Designing a minibinder against DNA topoisomerase IV

Target sequence, possibly a single domain of DNA topoisomerase IV: MKKIVLLIPILLLFTACYSPQRDCVQFKTGSFQFESYLNGELVTSTFVRNDSIEIDRFQGKTDTSSVRWINDCEYIVKNLNPKNMAEEKPLHIKILTTDRNSYTFEYGLVGQTKKQKGSVTKID

Starting binder, 90 residues: GRKLKKVVRIRVYYDPEKKEFVIRIREEKDGKVTEKEYDFKNLMNFFLGLGVIILEAADGDDAEIEKRPVKKKEGDLVLLQEIVIRVYED

The two are predicted to dock like this:
Amino acid sequence: MKKIVLLIPILLLFTACYSPQRDCVQFKTGSFQFESYLNGELVTSTFVRNDSIEIDRFQGKTDTSSVRWINDCEYIVKNLNPKNMAEEKPLHIKILTTDRNSYTFEYGLVGQTKKQKGSVTKID
Amino acid sequence: GRKLKKVVRIRVYYDPEKKEFVIRIREEKDGKVTEKEYDFKNLMNFFLGLGVIILEAADGDDAEIEKRPVKKKEGDLVLLQEIVIRVYED
């Protein structure tokens, strides 16, 4: 009985030391994979981000956007070579959850309250 | 009963030669038709743009959204999805 009581506090210490944290800073730069579904099929692209630029690659084509972080977890992205008026609109990105190599995010037009969600995996 | 205010039909295509997504939008409201087309070379911009287009089309509180998976060649394009949004008056 006393030996079992001693083991319970030690086990609680291990659970208390494990606290998931949102760590957005690790995702400010690097190589990433964006995944989404279209018609039930997985569609993917890759992109590279540094302090100010994001370069997306999809099926051998590239596209470049500016990146401006407003805090550790939120940034504004704007396409630098927009094909149309919809691509000219800057988007607000907010990282919602993180783990060791991935994050979920929400996005929308700057100044709008309606949001959509996505996920990204760091591949480097 | 509910009165239909507008119908918005969104068709999502892929252009395999240009490797781009194309979104065609047809809105019918009060007997008038408007049409728009956007093309996207960036996958994230395509999904963000499609999301914004759907949200703007469903601008009323009483909207029905129907998504139809399709895979059909139409000329040089492949139709991948049709989205029909019906908006009703309160």

The binder's helix lies against target strands bearing Phe34, Leu38, Phe47, Leu91 and Tyr107, while its neighboring strands and loops meet polar target residues such as Lys61, Asp63 and Lys83. Each round tests one mutation in the parent, the best design so far. The structures and binding effects, however plausible, are computed rather than measured.

Round 1. Problem: Binder Asp39 forms a salt bridge with target Lys83 and a backbone hydrogen bond to Asn84. With serine in its place, is predicted binding better, worse or the same? Solution: About the same, so the parent stays. Serine loses the bridge but keeps the backbone bond, suggesting that the charge is dispensable.

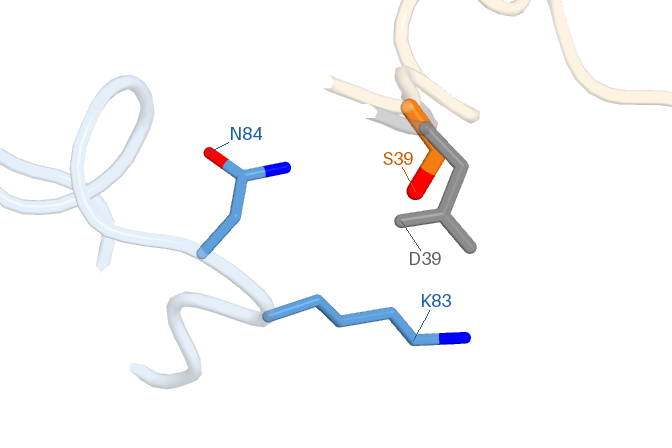
Serine in place of Asp39 near target Lys83 and Asn84, with the old side chain gray, the new one orange and target residues blue. Here and below, any dashes link polar atoms that lie close in one sampled model; a bond that most other predictions lack is treated as absent in the text.

Round 2. Problem: Met44, in the binder's helix, rests against target Phe34 and Phe47. Does valine in its place weaken or strengthen the modelled association? Solution: It does neither appreciably and is not kept. Valine still reaches Phe34 and trades target Phe47 for Asp56, so a smaller hydrophobic residue seems adequate.

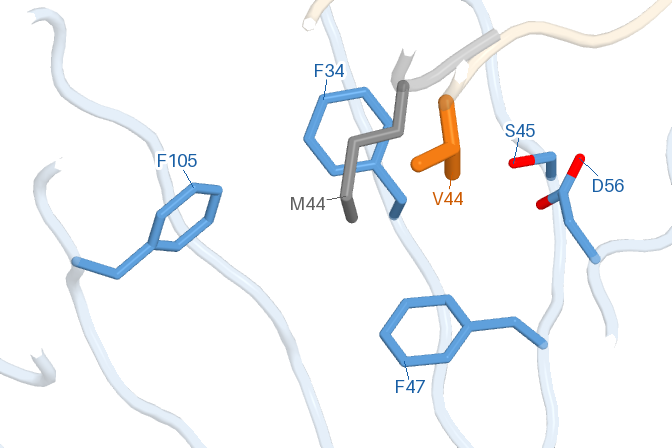
Valine in place of Met44, with target Phe34, Phe47 and Asp56.

Round 3. Problem: Binder Lys18, in a loop, hydrogen-bonds through its backbone to target Lys61. What happens to predicted affinity with arginine in its place? Solution: It holds roughly steady, and lysine stays. The backbone bond persists, and one long, positive side chain apparently substitutes for another.

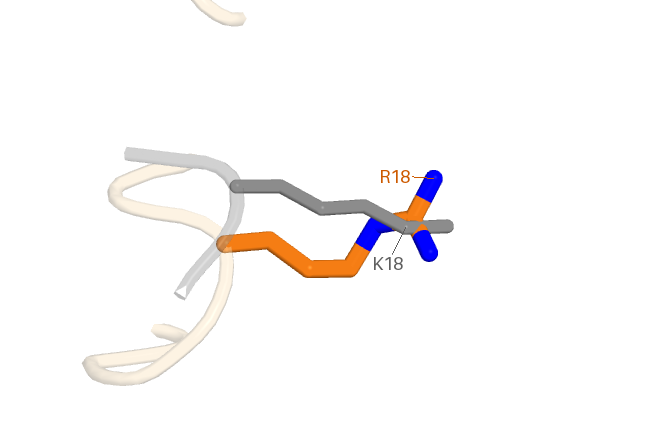
Arginine in place of Lys18, with no target residue close enough to draw.

Round 4. Problem: Glu56, in the binder's helix, forms a salt bridge with target Lys89. With methionine in its place, is the variant expected to bind more tightly than the parent? Solution: No, about as tightly, so it is set aside. Methionine lies against Lys89, and this nonpolar contact may compensate for the lost charge pair.

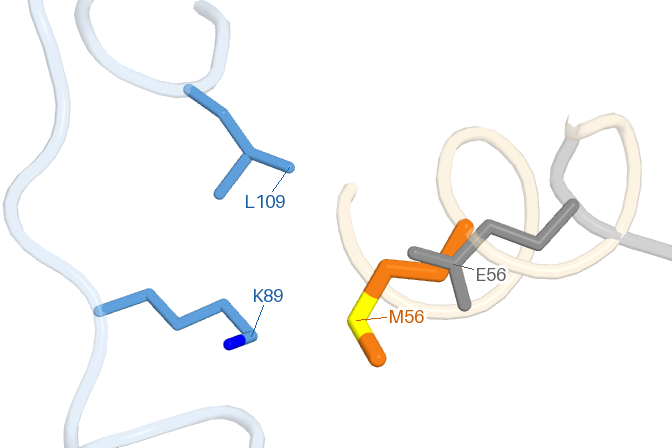
Methionine in place of Glu56, with target Lys89 and Leu109.

Round 5. Problem: Binder Met44 touches target Phe34 and Phe47. With isoleucine in its place, is predicted binding better, worse or the same? Solution: Much the same, and methionine remains. Isoleucine keeps both aromatic contacts and adds target Asp56. As with valine, the patch appears to accept a branched hydrophobic side chain without rewarding it.

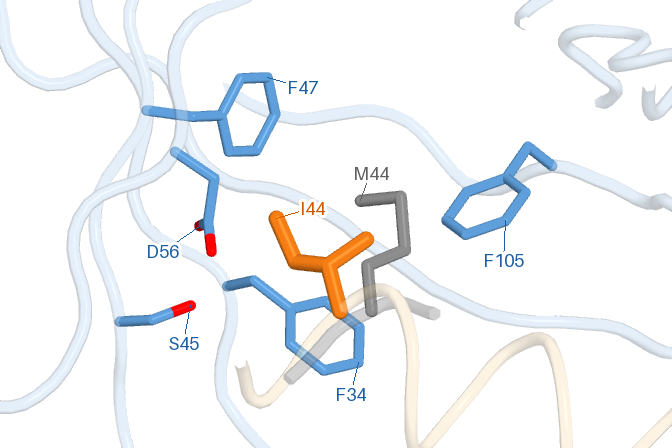
Isoleucine in place of Met44, with target Phe34, Phe47 and Asp56.

Round 6. Problem: Tyr14, on the binder's first strand, hydrogen-bonds to target Gln59. Does threonine in its place weaken or strengthen the modelled association? Solution: It strengthens it, and this variant becomes the parent. Threonine makes no lasting target contact, but new hydrogen bonds join binder Lys19's backbone to target Lys61, and binder Asn45 to target Glu87. Threonine suits strands and may let the binder settle differently, though its own contacts do not explain the gain.

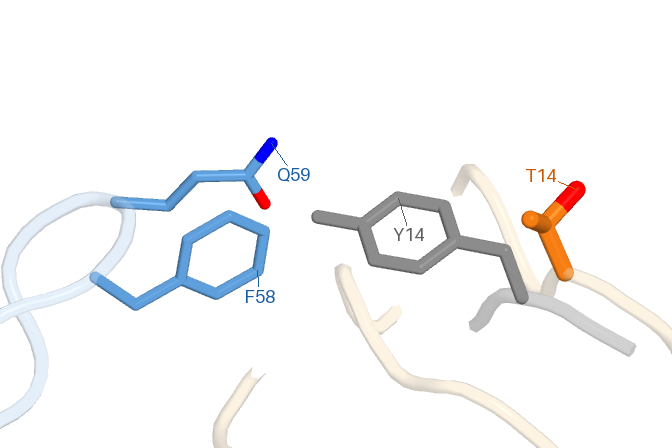
Threonine in place of Tyr14, with target Phe58 and Gln59.

Round 7. Problem: Phe40, on the binder's third strand, leans on target Ala86 and Glu87. What happens to predicted affinity with methionine in its place? Solution: It falls sharply, and phenylalanine stays. Methionine retains only the Glu87 contact. A rigid ring may brace this region better than a flexible chain, but the small contact change hardly accounts for so large a drop.

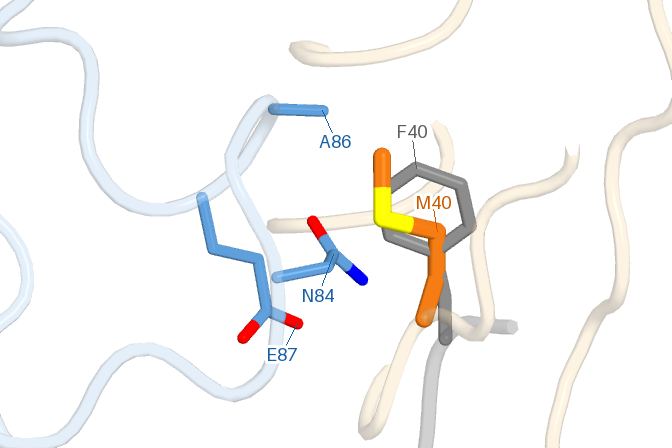
Methionine in place of Phe40, with target Asn84, Ala86 and Glu87.

Round 8. Problem: Phe21, on the binder's second strand, contacts target Leu38 and Phe58. With leucine in its place, is tighter binding expected? Solution: No, binding is about as tight, and the parent stands. Leucine holds on to Phe58, while binder Val12 picks up Leu38, which perhaps offsets the missing ring.

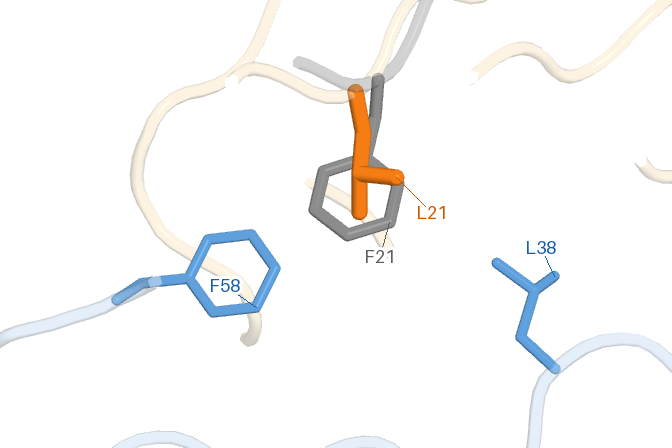
Leucine in place of Phe21, with target Leu38 and Phe58.

Round 9. Problem: Phe47 in the binder's helix touches target Phe34, Tyr107 and Gly118, and its backbone hydrogen-bonds to Tyr107. With methionine in its place, is predicted binding better, worse or the same? Solution: Worse, so the mutation is dropped. Methionine meets Phe34 and Ser36 but loses Tyr107 and Gly118. A broad ring probably covers this aromatic surface more fully.

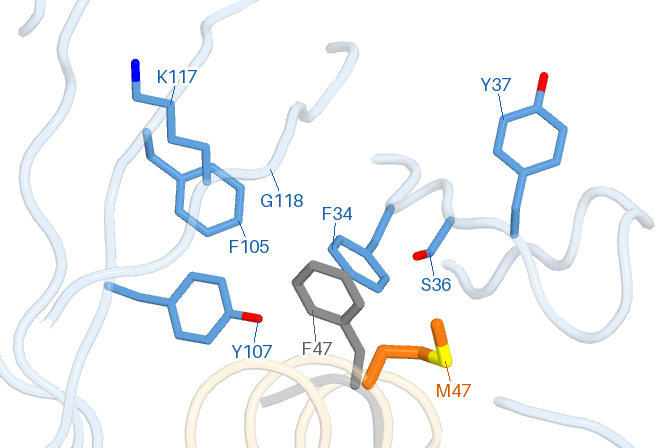
Methionine in place of binder Phe47, with target Phe34, Ser36, Tyr107 and Gly118.

Round 10. Problem: In the present parent, binder Glu56 pairs with target Lys89 and also touches Leu109. Does tyrosine in its place weaken or strengthen the modelled association? Solution: It weakens it, and glutamate remains. Tyrosine keeps Leu109 but loses Lys89 altogether. Methionine, tolerated in the earlier parent, still touched that lysine, so some favorable contact with it may matter more than the charge itself.

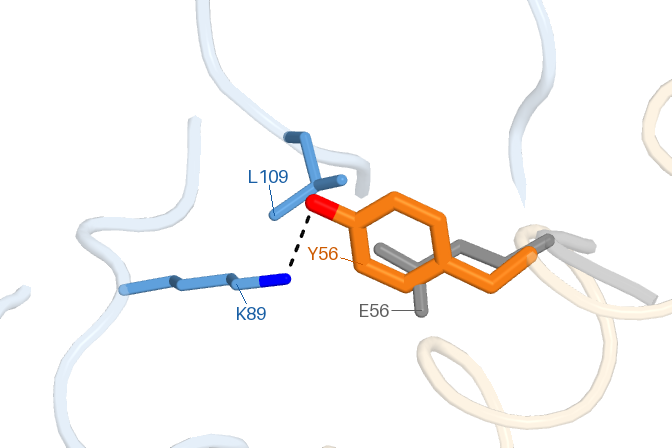
Tyrosine in place of Glu56, with target Lys89 and Leu109.

Round 11. Problem: Ile54, in the binder's helix, only grazes target Gln116. What happens to predicted affinity with phenylalanine in its place? Solution: It falls, and isoleucine stays. The ring finds no stable partner on the target, and both hydrogen bonds gained in round 6 disappear. Its bulk may disturb how the helix sits.

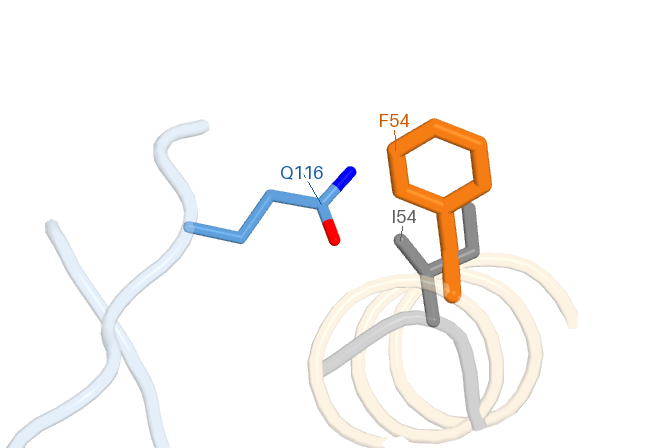
Phenylalanine in place of Ile54, with target Gln116.

Round 12. Problem: Binder Lys18 bonds to target Lys61 through its backbone. With threonine in its place, is tighter binding expected? Solution: No, far weaker binding, so lysine is retained. The backbone bond survives, and the contacts offer no clear explanation. Since arginine was tolerated, the loop may need a long or positive side chain, or may accommodate threonine's branching poorly.

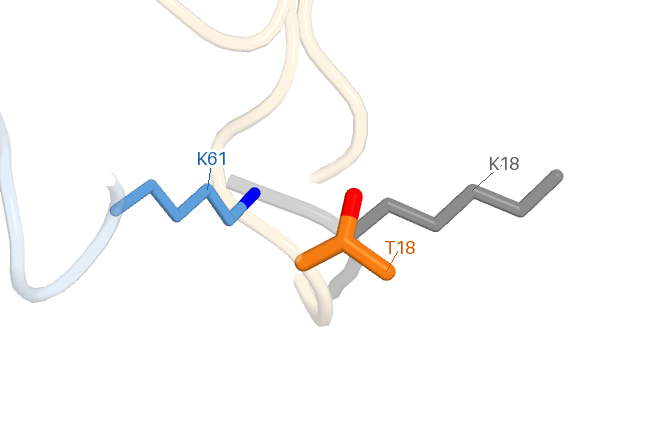
Threonine in place of Lys18, with target Lys61.

Round 13. Problem: Binder Glu56 has its salt bridge to target Lys89 and its contact with Leu109. With arginine in its place, is predicted binding better, worse or the same? Solution: Worse, and the parent is unchanged. Arginine loses both interactions and puts a positive charge beside Lys89, likely replacing attraction with repulsion.

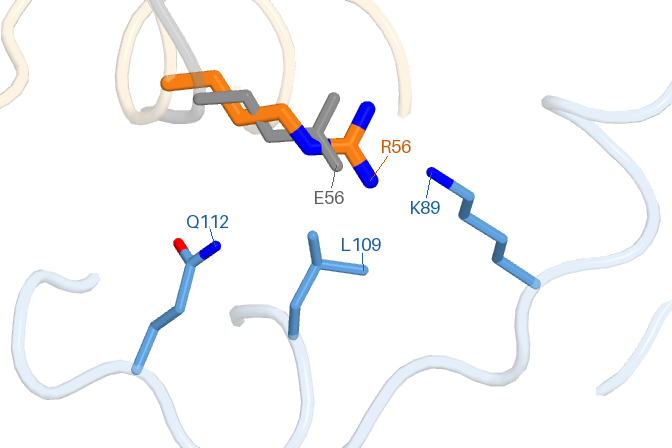
Arginine in place of Glu56, with target Lys89, Leu109 and Gln112.

Round 14. Problem: Gly49, in the binder's helix, has no steady contact with the target. Does tryptophan in its place weaken or strengthen the modelled association? Solution: It strengthens it, and this variant becomes the parent. Tryptophan nestles against target Ala86, Glu87, Lys89, Leu91 and Leu109. Its large ring system probably fills space that glycine left empty, covering the leucines and the nonpolar stems of the charged residues.

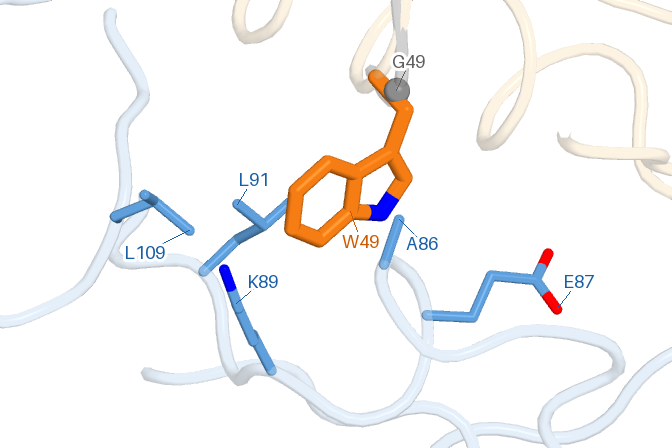
Tryptophan in place of Gly49, with target Ala86, Glu87, Lys89, Leu91 and Leu109.

Round 15. Problem: Binder Trp49 now spans the target patch from Ala86 to Leu109. What happens to predicted affinity with threonine in its place? Solution: It falls, so tryptophan stays. Threonine merely brushes Ala86, supporting the idea that this position needs bulk to reach the leucines.

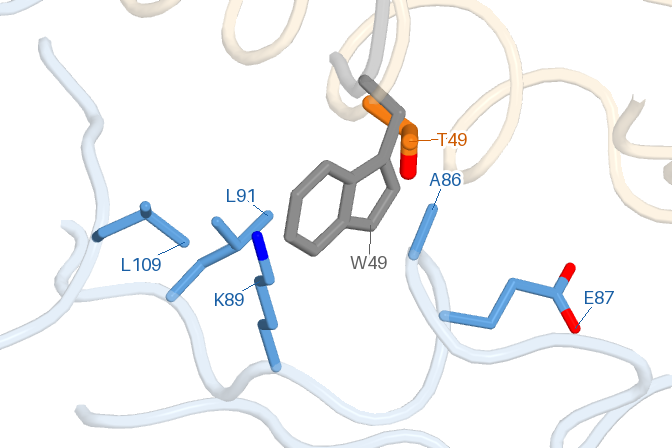
Threonine in place of Trp49, with target Ala86, Glu87, Lys89, Leu91 and Leu109.

Round 16. Problem: Lys71, on the binder's fourth strand, lightly touches target Asn39. With glutamate in its place, is tighter binding expected? Solution: No, binding is about as tight, and lysine is kept. Glutamate makes the same faint contact, though binder Val70 loses its backbone bond to Asn39. Charge seems to matter little at this edge.

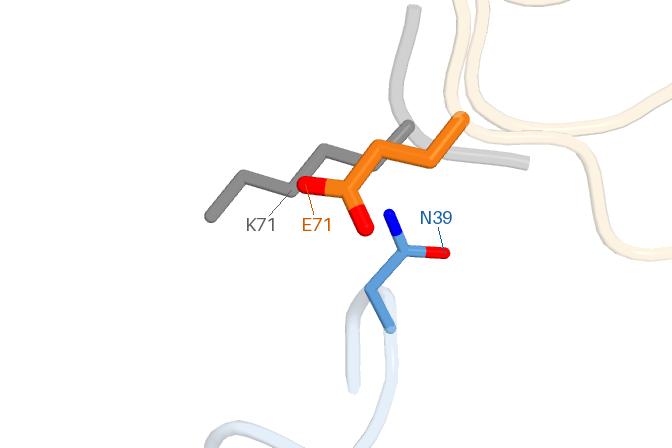
Glutamate in place of Lys71, with target Asn39.

The best design overall comes from round 14, carrying threonine in place of Tyr14 and tryptophan in place of Gly49. Its interface is modelled with confidence, and it is predicted to bind far better than the starting design.

Final sequence: GRKLKKVVRIRVYTDPEKKEFVIRIREEKDGKVTEKEYDFKNLMNFFLWLGVIILEAADGDDAEIEKRPVKKKEGDLVLLQEIVIRVYED

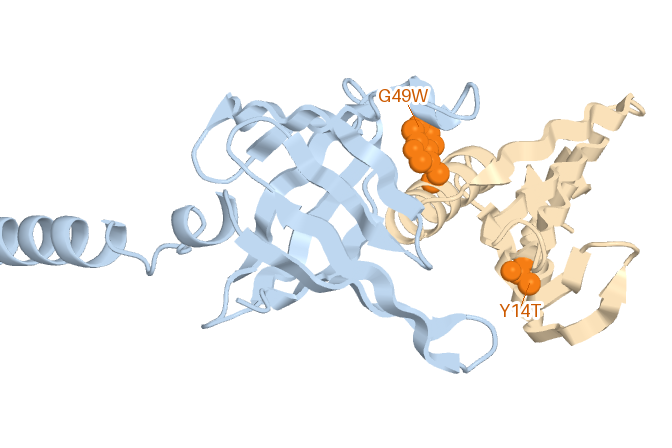
The final complex, with the target pale blue, the binder pale orange and the side chains that differ from the start as orange spheres.

The predictions favor a hydrophobic helix face laid across this target's strands. On the binder, they favor tryptophan at 49 to reach target Leu91 and Leu109, phenylalanine at 47 against target Phe34, and phenylalanine at 40 beside target Glu87. Binder Leu43 and Leu48 also pack into the interface, though neither is varied here. Position 44 accepts methionine, valine or isoleucine, and position 21 accepts phenylalanine or leucine.

Around that core, the predictions favor threonine over tyrosine at binder position 14 and lysine or arginine at 18. Glutamate or methionine suits 56, near target Lys89, although the final model shows no steady salt bridge there. The charges at binder positions 39 and 71 appear optional. The choices to avoid, by these predictions, are glycine or threonine at 49, methionine at 40 or 47, threonine at 18, phenylalanine at 54, and tyrosine or arginine at 56.